The target is a Rieske domain-containing protein from Methanobacteriales.

Target sequence: MEKVCSVSDVPEGTMRGFTVKLRYLLLVNLGGKFYAMDAVCPHMGGYLPIGKFENGIVTCPVHGSQYDVKTGKLVKDVPGFLKILTGGGSRDLNSYNVEVEDGSVFVKF

Starting minibinder: MLKKILKFLRYLRIFIREEITSNYQYERSKRKIKKILDSGKFDPKGKKYTPEQKLLKNEYWNLLGALPYPKEYRKRRHKQYKKEIKKFLQ

Predicted structure:
Amino acid sequence: MEKVCSVSDVPEGTMRGFTVKLRYLLLVNLGGKFYAMDAVCPHMGGYLPIGKFENGIVTCPVHGSQYDVKTGKLVKDVPGFLKILTGGGSRDLNSYNVEVEDGSVFVKF
Amino acid sequence: MLKKILKFLRYLRIFIREEITSNYQYERSKRKIKKILDSGKFDPKGKKYTPEQKLLKNEYWNLLGALPYPKEYRKRRHKQYKKEIKKFLQ
Repeated sequence: MEKVCSVSDVPEGTMRGFTVKLRYLLLVNLGGKFYAMDAVCPHMGGYLPIGKFENGIVTCPVHGSQYDVKTGKLVKDVPGFLKILTGGGSRDLNSYNVEVEDGSVFVKF
Repeated sequence: MLKKILKFLRYLRIFIREEITSNYQYERSKRKIKKILDSGKFDPKGKKYTPEQKLLKNEYWNLLGALPYPKEYRKRRHKQYKKEIKKFLQ
């Protein structure tokens, strides 16, 4: 388990990016529960923490692919014309187990 | 031999695409940071924030984190790439 931050570093309803052991991690506080996944969009390397986060969905800022933050699963792929122009669509994010202990957030990679 | 060549070309293609995407995100992040700071709606050195200012603070900090991202990401990928190319050329 790797310590990522304090619980207060990611207020409820927000997301925040971290770099941990050479990994780009997206950490989301949804309803007081923390979820962890890759911060890098698998489509073309969009940095998800600067995207949009609403209703448990993160939207990539580059081409608009959308991921469920609880599971990391791709729920809306890039538009069809962008699949053609960029050579393909996206895929699911890797997600990671999170533990909260003594006000600190830990992730297992 | 063909598998190694295809893997090398795939890495090269990914590298070029991610460089373009990274530069777009870096410039966009710089512009958004300037817009937030110029708006006067949020002071990064402030002690108290309204709920709306807390959201701006969170956005601002993620944008700051995005500025080194293209360089650090490319540096790590370049290191991996050198190792794979050395194996291919042996």

Every structure and every verdict on binding here comes from computation, not from experiment.

What happens with p.Asn58Ile, in the binder's second helix? Asn58 rests against target Thr14 and hydrogen-bonds to the backbone of target Met15, both in a strand. The substitution is predicted to diminish binding sharply, and the starting sequence remains the working design. The variant has no reliable placement on the target, plausibly because an isoleucine side chain cannot supply that hydrogen bond.

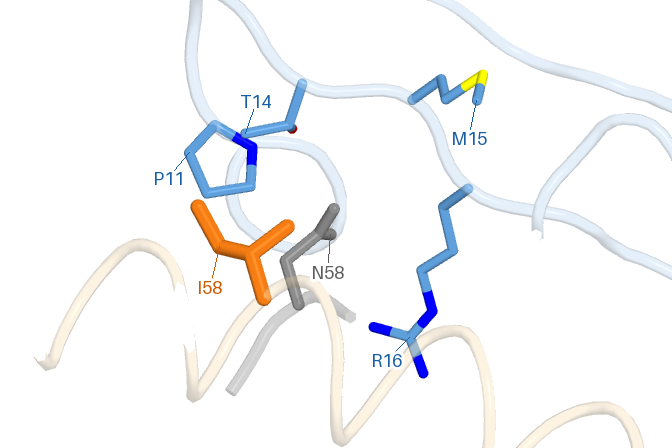
Binder p.Asn58Ile is overlaid on the earlier pose, with the old side chain gray, the new one orange, and target Pro11, Thr14, Met15 and Arg16 blue. Here and below, any dashes link polar atoms that lie close in one sampled model; the text follows the consensus of the predictions, so the two can differ.

How does the pair p.Arg28Gln + p.Asn62Tyr fare? Binder Arg28, in the first helix, grazes target Ile50 and Pro61. Binder Asn62, in the second, hydrogen-bonds to the target backbone at Met15, Gly17 and Pro49 while touching Arg16 and Pro49. Predicted binding is greatly diminished, and no convincing complex emerges. Tyrosine may be too bulky for the asparagine's niche, though this trial cannot separate the two substitutions.

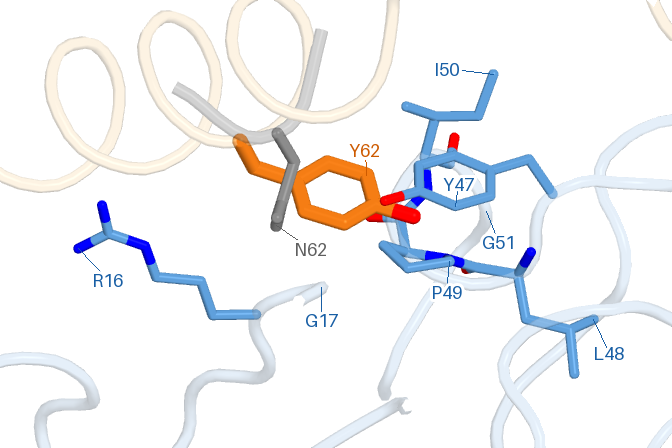
Binder p.Asn62Tyr is overlaid on the earlier pose near target Arg16, Gly17, Pro49 and Ile50.

What does a larger ring do in p.Tyr69Trp? This second-helix tyrosine lies against target Tyr24, Val40 and Tyr47 and hydrogen-bonds to the backbone of target Gly45. Binding is predicted to stay about the same, so the working design keeps tyrosine. Tryptophan makes the same contacts, which suggests that either aromatic side chain, each carrying a hydrogen-bond donor, suits this patch.

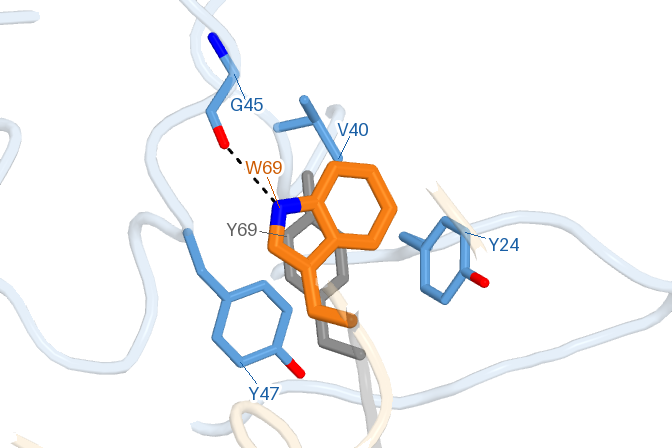
Binder p.Tyr69Trp is shown with target Tyr24, Val40, Gly45 and Tyr47.

What does one extra methylene group do in p.Asn62Gln? Recall that the binder's asparagine bonds to the target backbone at Met15, Gly17 and Pro49. Lengthening it is predicted to diminish binding severely, leaving no dependable bound structure. Glutamine offers the same amide, so the likely issue is reach: backbone partners have little freedom to follow a displaced hydrogen-bonding group.

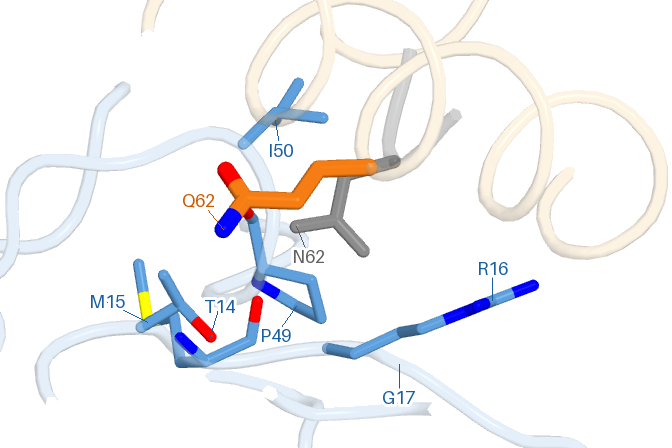
Binder p.Asn62Gln is laid onto the earlier pose beside target Met15, Arg16, Gly17 and Pro49.

What about p.Gln25Pro, in the first helix? The binder's glutamine hydrogen-bonds to the backbone of target Gly45 and Tyr47 and leans on target Gly46 and Val62. The prediction is of much diminished binding, without a trustworthy placement. Proline cannot make those side-chain bonds and tends to distort a helix, and either effect could be responsible.

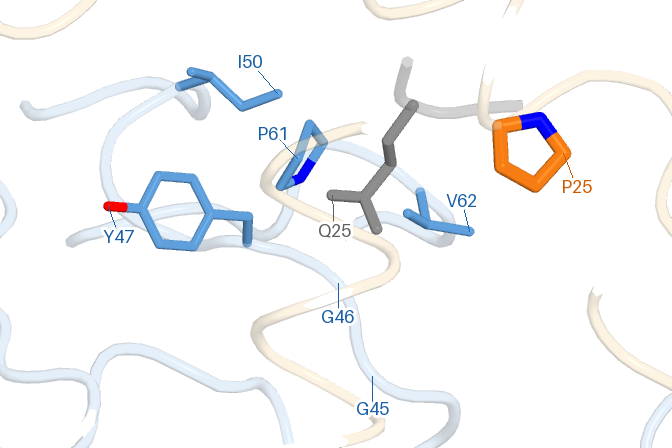
Binder p.Gln25Pro is superimposed on the earlier pose near target Gly45, Gly46, Tyr47 and Val62.

How does the second helix respond to p.Leu63Val + p.Arg76Ala? Binder Leu63 contacts target Ile50, and binder Arg76 lies against target Tyr24. Together the substitutions are predicted to diminish binding, and neither is kept. The bound arrangement becomes uncertain. Both side chains are shorter and may no longer reach their partners, but their separate effects are unknown.

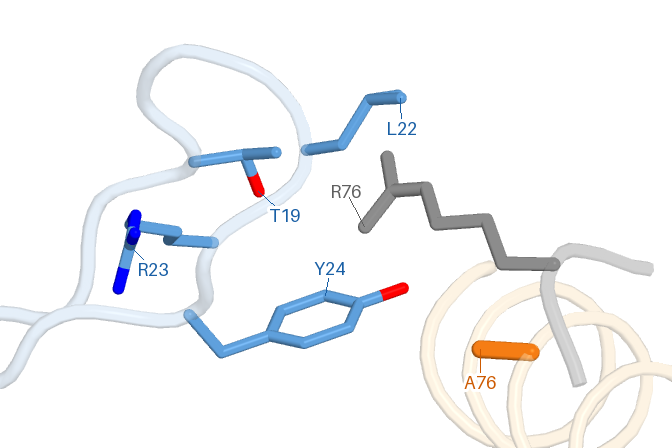
Binder p.Arg76Ala appears with target Thr19, Leu22, Arg23 and Tyr24.

What follows from p.Ala66Tyr? This small residue on the binder's second helix nestles against target Tyr47 and Ile50. The substitution is predicted to diminish binding heavily. No credible complex is available to inspect, but where a methyl group already touches the target, a phenol ring probably holds the two surfaces apart.

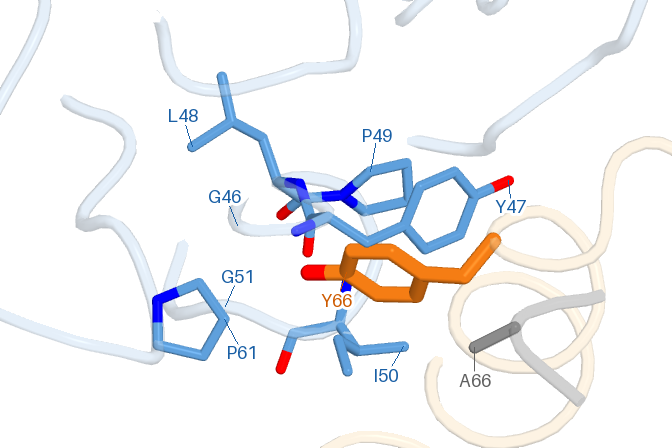
Binder p.Ala66Tyr is overlaid on the earlier pose among target Tyr47, Leu48, Pro49 and Ile50.

And what of p.Trp61Met, also in the second helix? The binder's tryptophan lies against target Arg16. Modelled binding is strongly diminished, and the variant finds no secure position. A flat aromatic face is a good partner for arginine, and flexible methionine, although hydrophobic, may be a poor replacement for it.

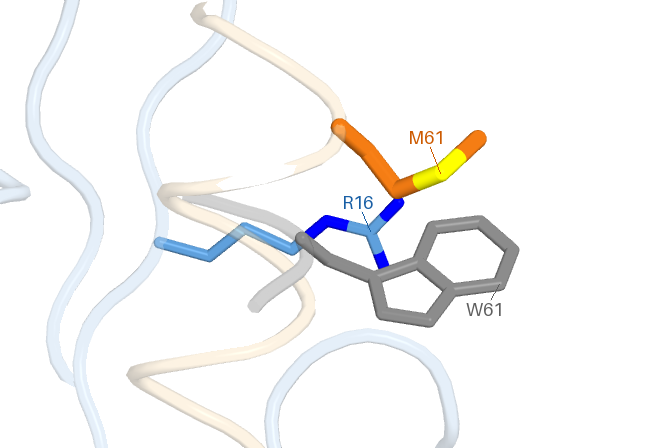
Binder p.Trp61Met is laid onto the earlier pose next to target Arg16.

What comes of p.Arg17Leu + p.Gly65Lys? Binder Arg17, in the first helix, touches target Met44 and Thr86 and hydrogen-bonds to the latter's backbone. Binder Gly65, in the second, only brushes target Tyr47. The pair is predicted to boost binding, and both substitutions enter the working design.

Leucine keeps the packing without the hydrogen bond, lysine still only brushes target Tyr47, and binder Arg28 gains a hydrogen bond to the backbone of target Ile50. Leucine may better suit the nonpolar methionine, and replacing glycine may steady the helix, but neither can be credited alone.

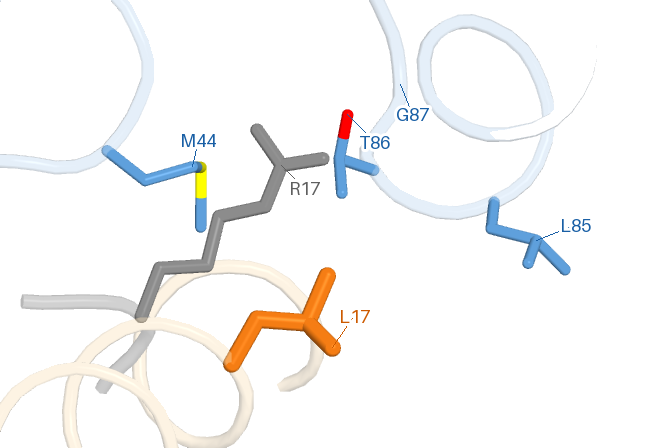
Binder p.Arg17Leu is shown with target Met44, Leu85, Thr86 and Gly87.

Where does p.Tyr24Lys lead? This is the binder's own Tyr24, in the first helix, and it makes only glancing contact with target Pro61 and Val62. Lysine is predicted to diminish binding drastically, with no reliable docking. Such light contacts do not explain so large an effect, though a charge beside this nonpolar loop might be unwelcome.

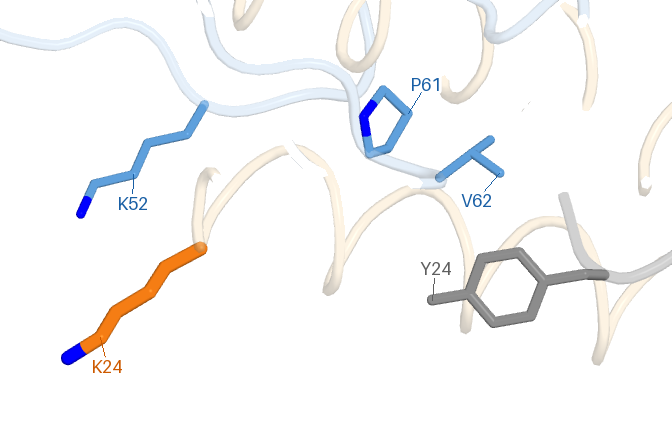
Binder p.Tyr24Lys is superimposed on the earlier pose near target Lys52, Pro61 and Val62.

How does a nonpolar residue of similar size behave in p.Asn62Leu? In the working design, the asparagine still bonds to the backbone of target Met15, Gly17 and Pro49 and rests on that proline. Binding is expected to diminish greatly, and the complex is poorly defined. Taken with the tyrosine and glutamine trials, this suggests that the position needs both short reach and hydrogen bonding.

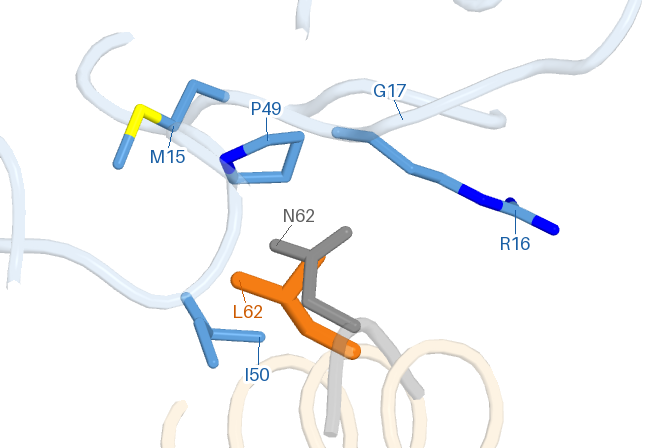
Binder p.Asn62Leu appears among target Met15, Arg16, Gly17, Pro49 and Ile50.

What happens to the first helix with p.Arg13Leu + p.Thr21Tyr? Binder Arg13 skims target Leu85, Thr86 and Gly87, while binder Thr21 sits against target Val62. The combination is predicted to diminish binding and is set aside.

Leucine skims only target Leu85, while tyrosine contacts target Met44, Val62 and His63 and hydrogen-bonds to the histidine. Binder Arg10 also gains a bond to the backbone of target Gly87, and binder Lys65 settles against target Tyr47. These gains leave the outcome unexplained, so added contacts alone are an unsafe guide.

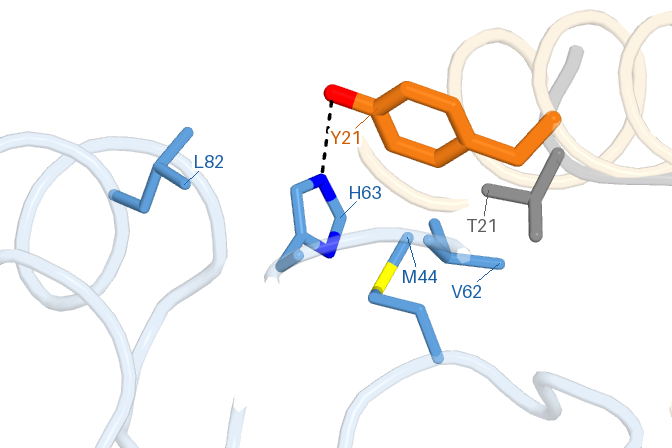
Binder p.Thr21Tyr is drawn with target Met44, Val62, His63 and Leu82.

What is the effect of p.Glu18His? The glutamate, on the binder's first helix, scarcely reaches target Met44. Histidine is predicted to boost binding and joins the working design. Its ring now lies against the methionine, probably making a more suitable neighbor for that nonpolar, sulfur-containing side chain than a charged carboxylate does.

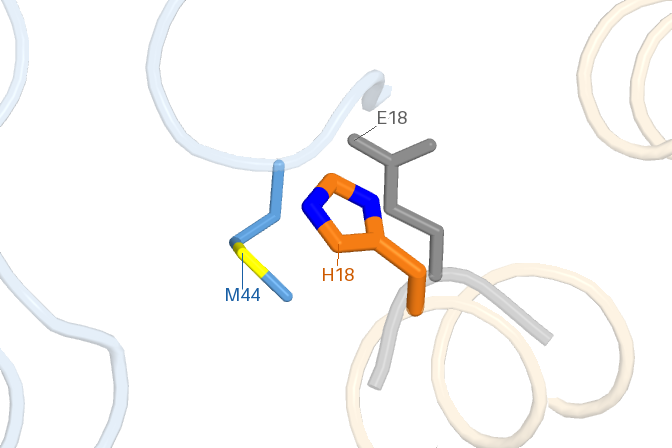
Binder p.Glu18His is shown beside target Met44.

How does a negative charge fare in p.Trp61Glu? The binder's tryptophan now covers target Arg16 and Gly17. The substitution is predicted to diminish binding steeply, and no clear bound arrangement remains. Glutamate could in principle pair with arginine, but as with methionine, the loss of the ring seems to matter more.

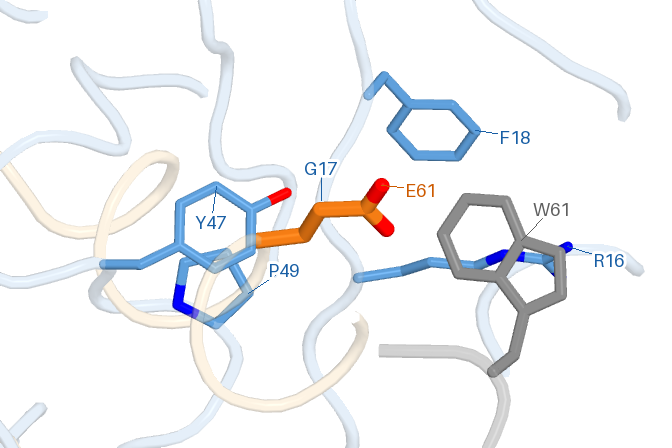
Binder p.Trp61Glu is overlaid on the earlier pose near target Arg16, Gly17 and Phe18.

What does p.Tyr69Ala bring? The binder's tyrosine spans target Tyr24, Val40, Gly45 and Tyr47, with a hydrogen bond to the glycine's backbone. Predicted binding is diminished by a wide margin.

Alanine retains only target Tyr24 and Tyr47. Binder Gln25 loses its bond to target Gly45 and its contact with target Val62, instead pressing on target Tyr47 and Ile50, and binder Arg28 loses its bond to target Ile50. Since tryptophan is tolerated here, a large ring probably helps seat the whole binder.

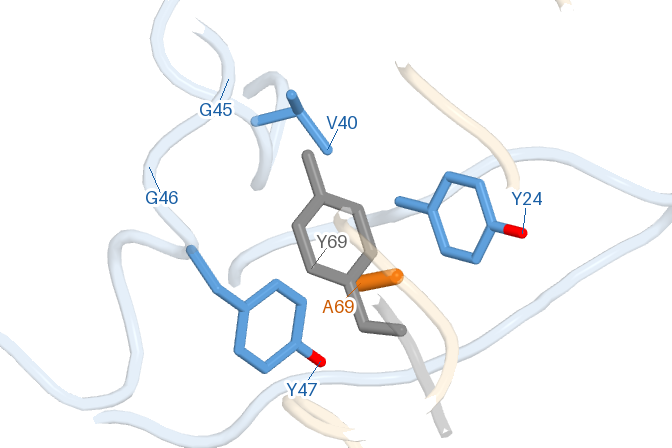
Binder p.Tyr69Ala appears with target Tyr24, Val40, Gly45, Gly46 and Tyr47.

What should we expect of p.Trp61Tyr? Again the residue replaced is the tryptophan over target Arg16 and Gly17. Predicted binding is essentially unchanged, and the working design retains tryptophan. Tyrosine only grazes the arginine, so the contacts do not explain why it holds up. Comparison with methionine and glutamate nevertheless points to aromatic character as the useful property.

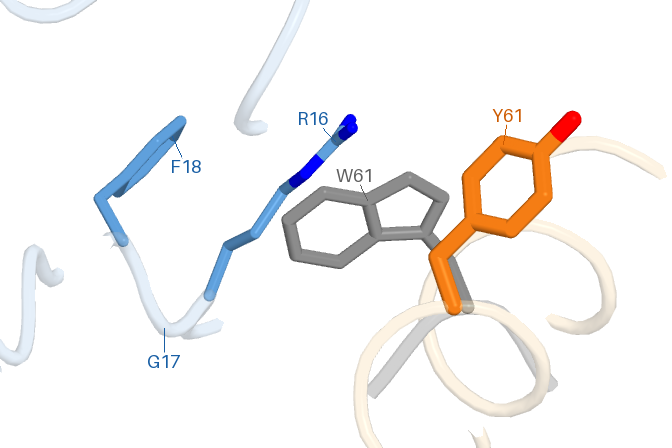
Binder p.Trp61Tyr is drawn beside target Arg16, Gly17 and Phe18.

How does p.Glu72Trp turn out? This glutamate in the binder's second helix has only marginal contact with target Tyr24. Tryptophan is predicted to diminish binding severely, and the variant cannot be placed with confidence. The old contact offers little explanation, although the bulky ring may crowd this edge of the interface.

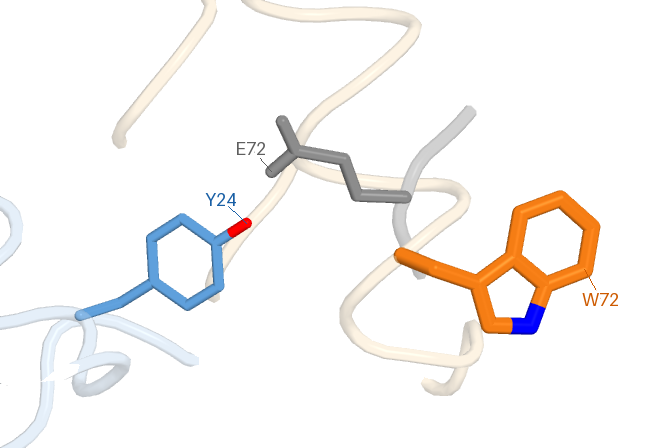
Binder p.Glu72Trp is laid onto the earlier pose beside target Tyr24.

What about p.Pro70Tyr? The proline sits in the binder's second helix and has no consistent contact with the target. The substitution is predicted to boost binding greatly and is carried into the working design.

The new tyrosine lies against target Tyr47 and hydrogen-bonds to its backbone. Binder Gln25, Trp61 and Tyr73 gain bonds to the target backbone at Pro61, Gly17 and Met44, respectively, while the glutamine gives up its bonds to target Gly45 and Tyr47 and its contact with target Gly46. The benefit may come both from the new anchor and from relieving the helix of a proline.

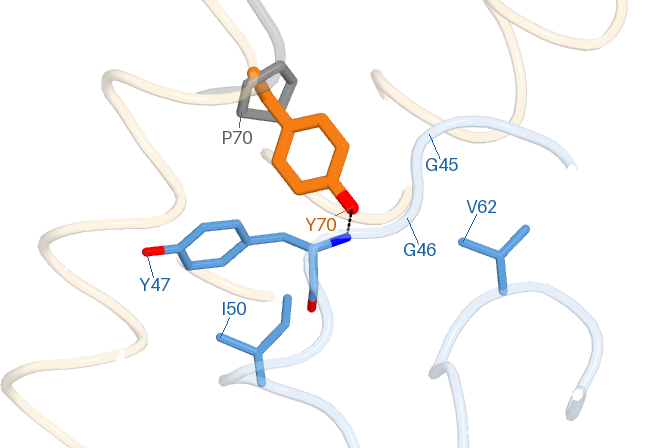
Binder p.Pro70Tyr is shown with target Gly45, Gly46, Tyr47, Ile50 and Val62.

What if the tyrosine sits a helical turn earlier, through p.Ala66Tyr + p.Tyr70Thr? Binder Ala66 touches target Tyr47 and Ile50, and binder Tyr70 holds target Tyr47 through packing and a backbone hydrogen bond. The pair is predicted to diminish binding sharply, gives no dependable complex, and is not kept. Crowding at position 66 would fit the earlier trial there, while the threonine's own share is unknown.

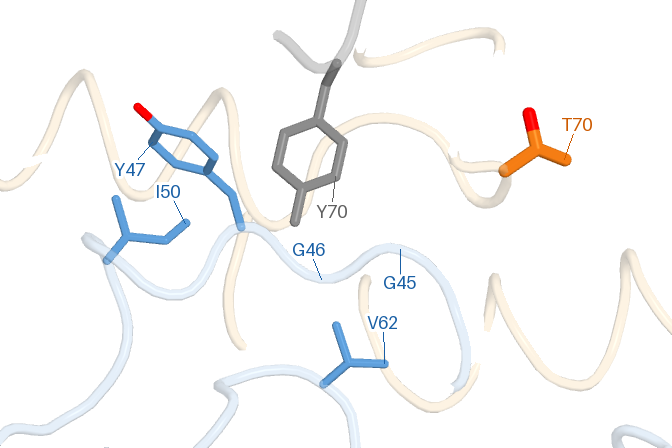
Binder p.Tyr70Thr is superimposed on the earlier pose near target Gly45, Gly46, Tyr47 and Ile50.

The best design overall carries p.Arg17Leu + p.Glu18His + p.Gly65Lys + p.Pro70Tyr. Its interface is modelled with confidence, and the combination is predicted to boost binding greatly over the start.

Final sequence: MLKKILKFLRYLRIFILHEITSNYQYERSKRKIKKILDSGKFDPKGKKYTPEQKLLKNEYWNLLKALPYYKEYRKRRHKQYKKEIKKFLQ

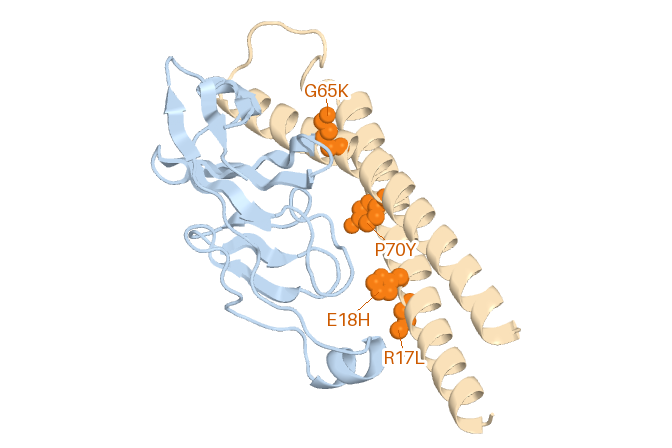
The whole final complex shows the target in pale blue and the binder in pale orange, with side chains that differ from the start as orange spheres.

So what does this target want from a binder? Along the target strand from Thr14 to Phe18, the predictions favor short amides at binder positions 58 and 62 that hydrogen-bond to the backbone, and an aromatic ring at 61 near target Arg16. Around target Tyr47, they favor a small alanine at binder position 66, tyrosine or tryptophan at 69, and tyrosine at 70. On the binder's first helix, they favor histidine at 18 against target Met44, with tyrosine at 24 and glutamine at 25 by the target's Pro61 and Val62. Binder Leu17 and Lys65 are supported only as a pair, as is keeping Leu63 with Arg76, or Arg13 with Thr21.

Within the binder, the predictions argue against lengthening Asn62, making either of those asparagines nonpolar, removing the rings at 24, 61 or 69, placing proline at 25, and adding a bulky ring at 66 or 72. Overall, they favor side chains that meet the target's exposed backbone at a suitable distance, supported by aromatic rings where there is room for them.